# Mutations in a nanobody designed against Msed_0897

The target was Msed_0897, a UPF0248 family protein from the archaeon Metallosphaera sedula, and the binder was a nanobody of 124 residues.

Target sequence: MTIKDELNRILWTRRDLENYSVLIVDRFKGLVEIPFPRIERVDNTYIYLDDDTVIPIHRVMEIRMKGQVIWSRTANRR

Starting nanobody: EVQLLESGGGEVQPGGSLRLSCAASGFTISSYAMSWYRQAPGKQREWVSIILTSGRTFYAESVKGRFTISRDNAKNTLYLQMSSLRAEDTAVYYCARARGPDLTVVAEEDLAYWGQGTLVTVKP

A model of the two together, with the target as the first chain:
């Protein structure tokens, strides 16, 4: 299952989106957490936010629910 | 008073290794997210790596697989083990601490304490 499919599964099926977030990496700023309510849609390449911000989907490192990691990329798990 | 002191910088040949240290005082290092940043002359400061209070680590794509962040809680010290060094790794390296112990995600604006930096020069 792709990261796009996992993000969309949460967006489509969960009623409690305020408890979910994505953790992304930014070359300059570091780790940034984006709450799911800010996500308007996801395609194969990008996440689209409610302020017209567009985030490359490959920058997602974790999905969290109430602060708990429920999905992660396998690289650099330490 | 919170203080961070970097050391371990120096000159190294391409492909070489260095370990940077960041000695912390005034707080317990394991209670805060700790990060490394670097700045080359004439460039914007960029993120290198972070270790969260949970022990989870993350790396910039440009250093992944070559650099390892770690901490030694007994010595209250943060480390950056650098290997396979390249000319583009030449920069002043800074360690930084999150502004509060309750932060589980830390961007640059969430870092309140910064060291003075240590210079790493990778020879051409």
């Amino acid at each position: 299952m792709t990261i796009k499919d996992e993000l969309n599964r949460i967006l489509w099926t969960r009623r409690d989106l305020e408890n979910y977030s994505v953790l992304i990496v930014d070359r300059f700023k570091g780790l940034v957490e984006i709450p799911f309510p800010r996500i308007e849609r996801v395609d194969n390449t990008y996440i689209y936010l409610d302020d017209d911000t567009v985030i490359p989907i490959h920058r997602v490192m974790e999905i969290r629910m109430k602060g708990q990691v429920i999905w992660s990329r396998t690289a650099n798990r330490r | 008073e919170v203080q961070l002191l970097e050391s371990g910088g120096g000159e190294v040949q391409p492909g070489g290794s260095l370990r940077l240290s960041c000695a912390a005082s005034g707080f317990t290092i394991s209670s805060y997210a700790m990060s490394w940043y670097r700045q080359a002359p004439g460039k914007q400061r960029e993120w290198v790596s972070i270790i969260l209070t949970s022990g989870r680590t993350f790396y910039a794509e440009s250093v992944k697989g070559r650099f390892t962040i770690s901490r030694d809680n007994a010595k209250n010290t943060l480390y950056l083990q650098m290997s396979s060094l390249r000319a583009e790794d030449t920069a002043v390296y800074y360690c930084a601490r999150a502004r509060g112990p309750d932060l589980t995600v830390v961007a640059e604006e969430d870092l309140a304490y910064w060291g003075q930096g240590t210079l790493v020069t990778v020879k051409p």

The site comprised largely hydrophobic target strands, including Leu23 and the stretch from Leu31 to Pro35, together with a loop from Asp26 to Gly30 and the helical residue Arg38. Numbering is sequential along each chain and follows no antibody scheme. All structures and outcomes described here were predicted by computation, and none was verified by experiment.

Each trial mutated the best design so far, termed the template. The first template was the starting nanobody, which could not be placed on the target with confidence.

1. Upon the mutation Val105Ile in CDR3, the complex was predicted to form about as readily as before. The change added one methylene group to a branched, hydrophobic side chain. Neither version had a reliable position on the target, so no contacts could be compared, and the starting design remained the template.

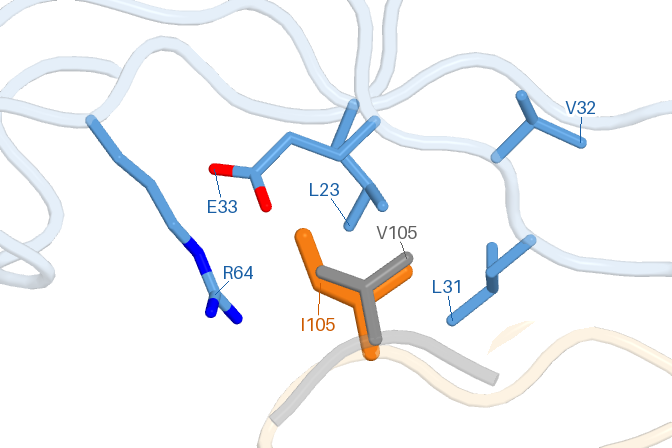
Val105Ile is shown with target Leu23, Leu31, Val32, Glu33 and Arg64, with the old side chain in gray, the new one in orange and target residues in blue. Each close-up shows one of several predicted models, with close polar atoms joined by dashes; the text goes by what most predictions agree on, which may be fewer bonds.

2. What Ser54Glu in CDR2 did, together with Val105Ile and Leu111Ala in CDR3, was to leave predicted binding essentially as it was. With an added negative charge and a shortened hydrophobic side chain, the nanobody still lacked a well-defined orientation. The mutations were not retained.

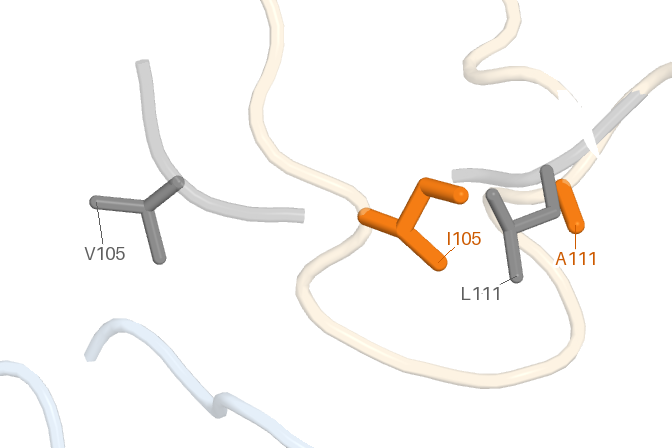
Val105Ile and Leu111Ala are shown with the old binder superimposed on the new pose and no target residue near enough to draw.

3. The combination of Ser54Glu, Pro101Thr and Val105Ile seemed to help modelled binding slightly. A credible pose emerged, in which binder Ile105 lay against target Leu23, Leu31, Val32, Glu33 and Arg64, while binder Glu54 and Thr101 made no lasting contact. Removing the proline may have freed the CDR3 backbone, although that mutation was never tested alone. All three mutations entered the template.

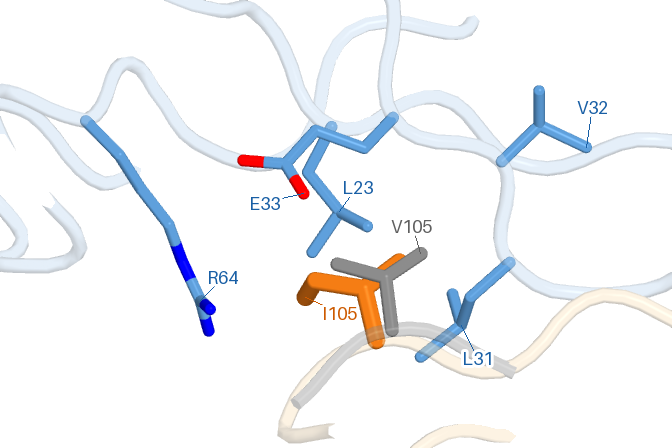
Val105Ile is shown with target Leu23, Leu31, Val32, Glu33 and Arg64.

4. With Ala107Gly in CDR3, the computed complex formed about as readily as the template's. Alanine and glycine made the same backbone hydrogen bond to the backbone of target Leu31, an interaction that needs no side chain. New contacts from binder Arg56 and Thr57 to target Arg77 and Asn76, including a close approach of like charges, brought no net benefit. The template was unchanged.

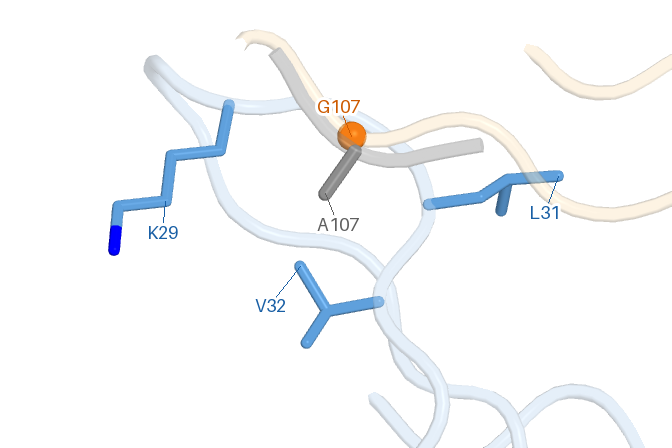
Ala107Gly is shown with target Lys29, Leu31 and Val32.

5. The predicted effect of Thr53Ile in CDR2, combined with Ala107Gly and Leu111Ala, was to weaken binding. The pose became uncertain, although neither Thr53 nor Leu111 of the binder had been in steady contact with the target. Since the glycine alone had been tolerated, the other mutations or their combination with it may have disturbed the loops. The variant was discarded.

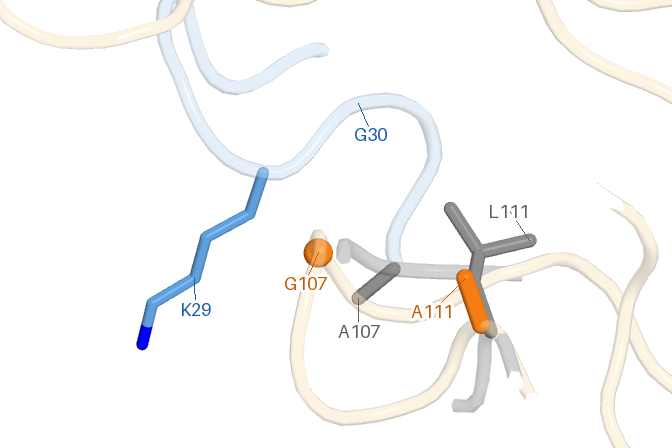
Ala107Gly and Leu111Ala are shown with target Lys29 and Gly30, the old binder overlaid on the new pose.

6. Ala33His in CDR1, together with Thr53Ile and Leu111Ala, appeared roughly neutral for predicted binding. None of the replaced residues had consistently touched the target, and the variant could not be positioned reliably, so the contacts offered no explanation. The design from trial 3 remained the template.

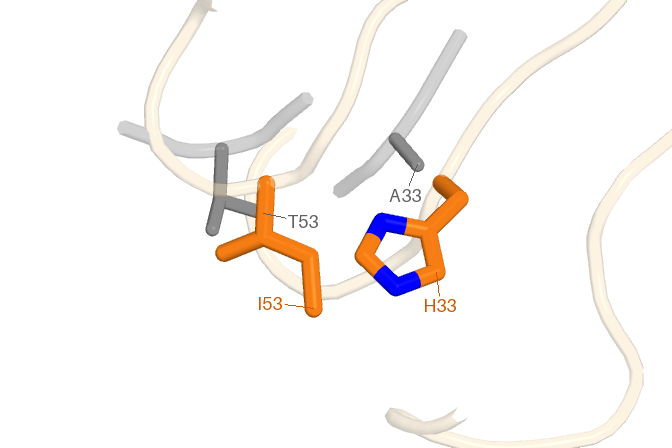
Ala33His and Thr53Ile are shown, with no target residue close enough to draw.

7. Upon Ala33His, Asp102Gly and Ala107Gly, the complex was predicted to form far more readily. None of the new residues held a steady target contact, and binder position 107 lost its hydrogen bond to target Leu31. Instead, CDR3 settled differently. Binder Leu103 packed against target Leu23 and Leu31, and binder Thr104 formed a backbone hydrogen bond with the backbone of target Glu33. Binder Phe58 and Ile105 left target Leu23, and binder Trp47 lost its backbone bond to target Phe28. The flexibility of two glycines may have let the loop align with the target strand, but no single mutation could be credited. All three were carried forward.

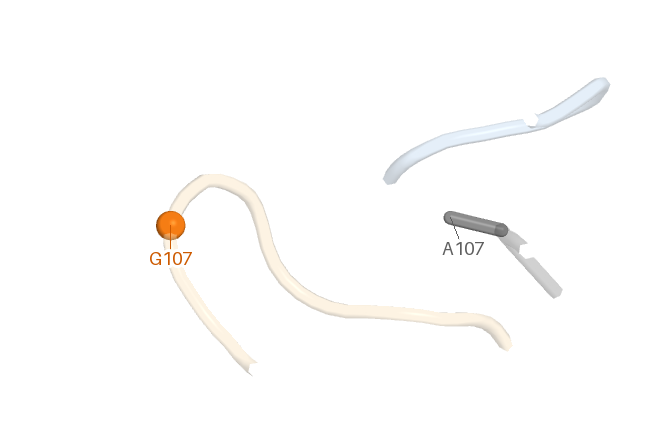
Ala107Gly is shown with the old binder superimposed on the new pose and no target residue within drawing range.

8. What Phe58Val in CDR2 did to computed binding was to leave it much as it was. Valine kept the contacts that phenylalanine had made with target Leu31 and Met61, suggesting that a smaller hydrophobic group sufficed there. Binder Trp47 regained its bond to target Phe28, and binder Arg56 hydrogen-bonded to target Thr74, without evident benefit. The template kept Phe58.

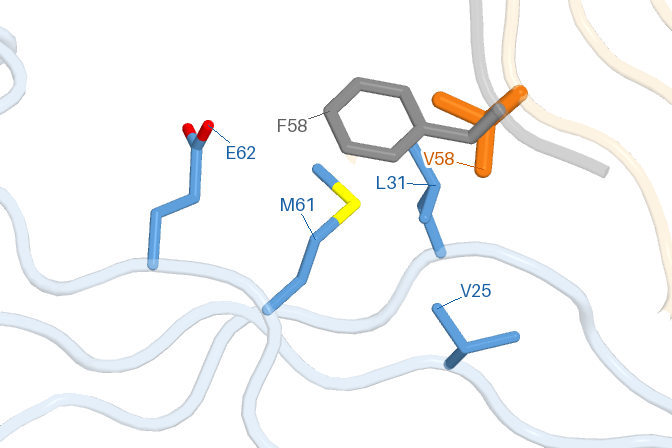
Phe58Val is shown with target Val25, Leu31, Met61 and Glu62.

9. Leu103Ile, Val106Ser and Leu111Asn, all in CDR3, seemed to hurt modelled binding. Binder Val106 had nestled among target Val32, Ile34 and Leu49, with backbone hydrogen bonds to target Glu33 and Arg38, whereas serine only grazed target Leu31. Binder residue 103 moved from target Leu23 and Leu31 to Arg64 and Gly67, and binder Thr104 lost its backbone pairing. Position 111 stayed out of contact. A polar serine probably suited the hydrophobic patch poorly, though its effect was not isolated. The template was retained.

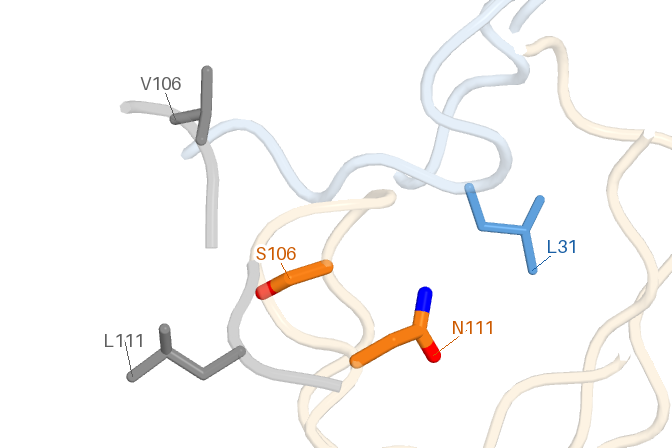
Val106Ser and Leu111Asn are shown with target Leu31, the old binder overlaid on the new pose.

10. After Ile105Arg, the complex was expected to form about as readily as before. Binder Ile105 had rested on target Glu33 and Pro35, and arginine kept only the proline contact, forming no salt bridge with the glutamate. Elsewhere, new hydrogen bonds to target Arg77 came with a close approach of binder Lys43 to the like-charged target Arg27. Position 105 thus appeared tolerant, but the mutation was not adopted.

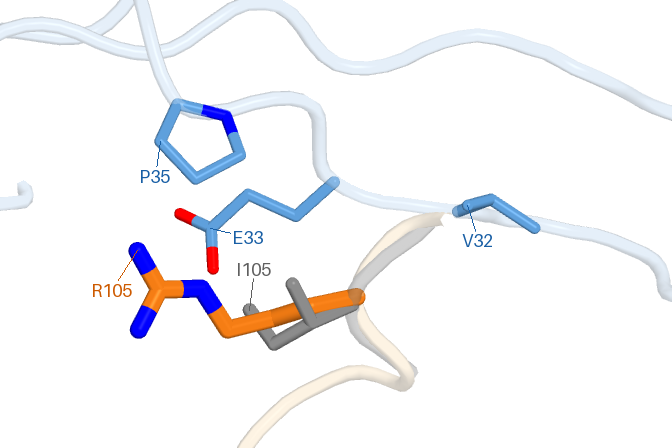
Ile105Arg is shown with target Val32, Glu33 and Pro35.

11. The effect of His33Ala, Thr53Ile and Thr101Ile was to weaken predicted binding greatly. None of these positions had a stable target contact before or after. Nevertheless, binder Thr104 lost its backbone bond to target Glu33, and binder Ile105 slid from target Glu33 and Pro35 to Leu31. This suggested an indirect effect on the seating of CDR3. The variant was rejected.

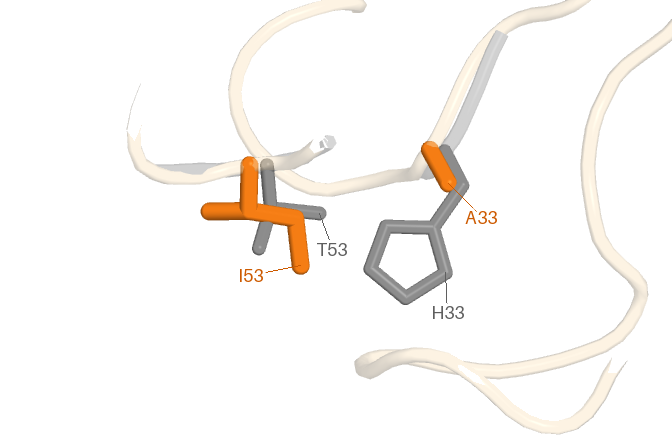
His33Ala and Thr53Ile are shown, with no target residue near enough to draw.

12. His33Ala and Thr53Ile, now joined by Leu111Ile, appeared to hurt computed binding severely. The mutated residues again had no steady target contact, yet binder Leu103 lost its hold on target Leu23 and Leu31, and binder Phe58 left target Met61. The two mutations shared with trial 11 were the likeliest cause, although their contributions could not be separated. The template stood.

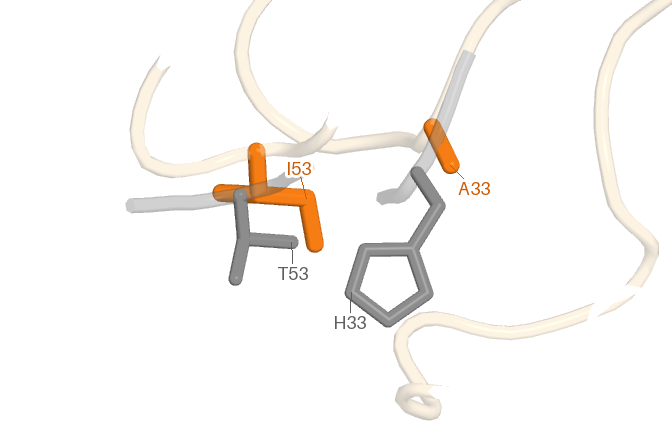
His33Ala and Thr53Ile are shown in this variant, with no target residue within drawing range.

13. Upon Leu103Phe, the complex was predicted to form more readily. Phenylalanine preserved the leucine's contacts with target Leu23 and Leu31 and also reached target Glu33, while binder Trp47 recovered its backbone bond to target Phe28. That bond had also appeared in neutral and poorer variants, so the likelier explanation was that the broad aromatic ring covered more of the strand surface. This design became the template.

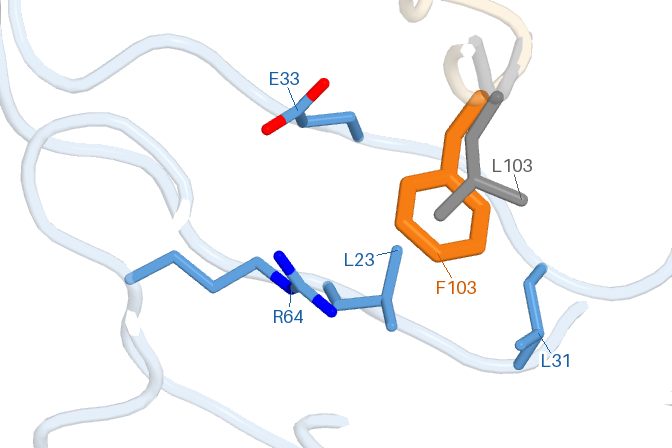
Leu103Phe is shown with target Leu23, Leu31, Glu33 and Arg64.

14. What Ile29Val in CDR1, Thr53Ile and Phe103Leu did to modelled binding was to weaken it. Leucine still touched target Leu23 and Leu31 but no longer reached Glu33, and binder positions 29 and 53 remained out of steady contact. The result mirrored trial 13, pointing to the lost ring without excluding a cost from the other mutations. None was kept.

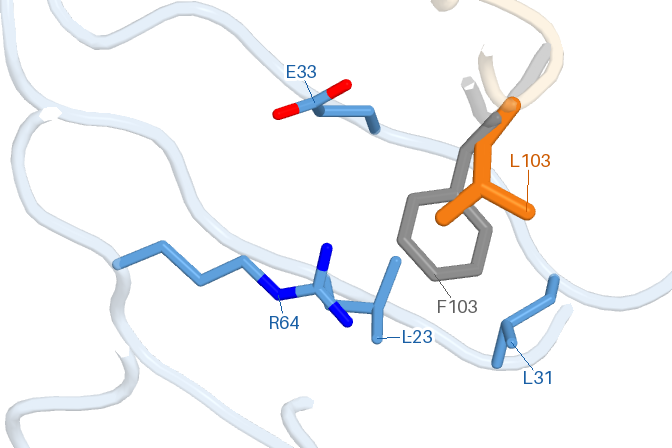
Phe103Leu is shown with target Leu23, Leu31, Glu33 and Arg64.

15. Ile50Val and Arg56His in CDR2, with Phe103Arg, seemed to hurt predicted binding greatly. In the template, binder Ile50 had touched target Leu31, binder Arg56 had formed a salt bridge with target Glu62, and binder Phe103 had covered the two target leucines. The variant had no dependable pose. A charge placed on a hydrophobic surface, loss of the salt bridge and reduced packing could each have contributed. The template was unchanged.

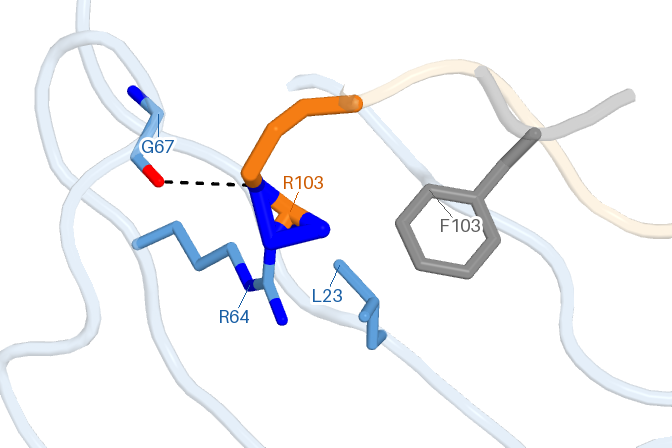
Phe103Arg is shown with target Leu23, Arg64 and Gly67, the old binder superimposed on the new pose.

16. With Ser31Asp in CDR1, Phe103Ile and Val106Gly, the computed complex formed far less readily. The pose shifted, with binder Ile103 lying by target Arg64 and Gly67, and binder Gly106 only brushing target Leu31. The backbone pairing of binder Thr104 was lost, as was the salt bridge from binder Glu46 to target Arg27. Binder position 31 made no lasting contact in either form. As in trial 9, changing both hydrophobic anchors probably unseated CDR3. The variant was discarded.

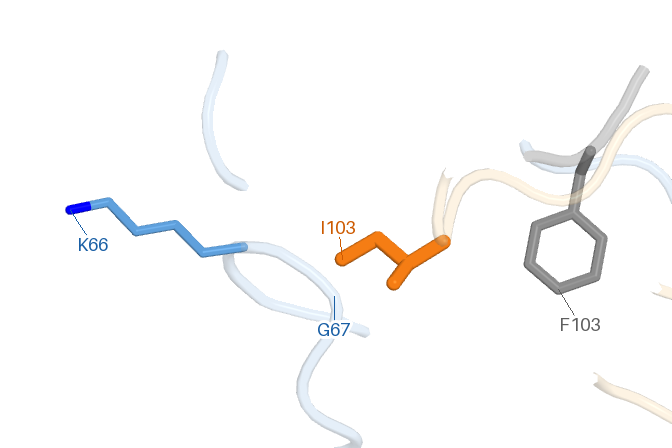
Phe103Ile is shown with target Lys66 and Gly67, the old binder overlaid on the new pose.

The best design was that of trial 13, carrying Ala33His, Ser54Glu, Pro101Thr, Asp102Gly, Leu103Phe, Val105Ile and Ala107Gly. It was predicted to bind far better than the starting nanobody, with moderate confidence in the modelled interface.

Final nanobody: EVQLLESGGGEVQPGGSLRLSCAASGFTISSYHMSWYRQAPGKQREWVSIILTEGRTFYAESVKGRFTISRDNAKNTLYLQMSSLRAEDTAVYYCARARGTGFTIVGEEDLAYWGQGTLVTVKP

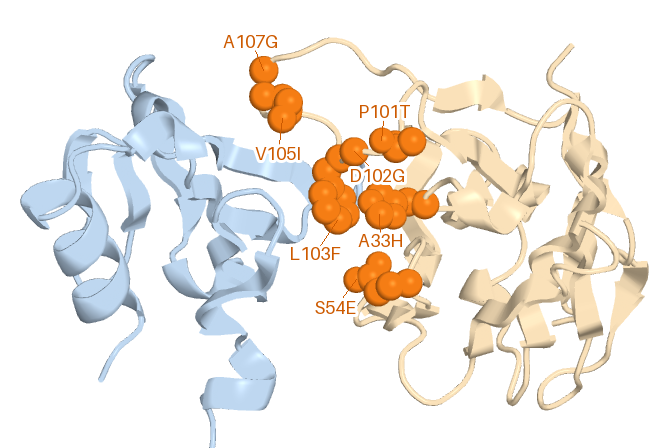
The whole final complex is shown with the target in pale blue, the binder in pale orange and the side chains that differ from the start as orange spheres.

Overall, the predictions favored a CDR3 that paired with the backbone of target Glu33 through binder Thr104 and Val106 and supplied two hydrophobic anchors. At binder position 103, an aromatic ring over target Leu23 and Leu31 was preferred to leucine, and at position 106 valine suited target Val32, Ile34 and Leu49. In CDR2, Ile50 and Phe58 added packing on target Leu31, and Arg56 paired with target Glu62. The framework residues Tyr37, Gln44, Glu46 and Trp47 held the target loop around Phe28, but were never varied.

Binder position 58 tolerated valine and position 105 tolerated arginine. The predictions also favored keeping binder His33, Gly102 and Gly107 together, despite their lack of steady target contacts. They disfavored isoleucine or arginine at 103, serine or glycine at 106, and most variants containing Thr53Ile, although each of these was tested only alongside other mutations.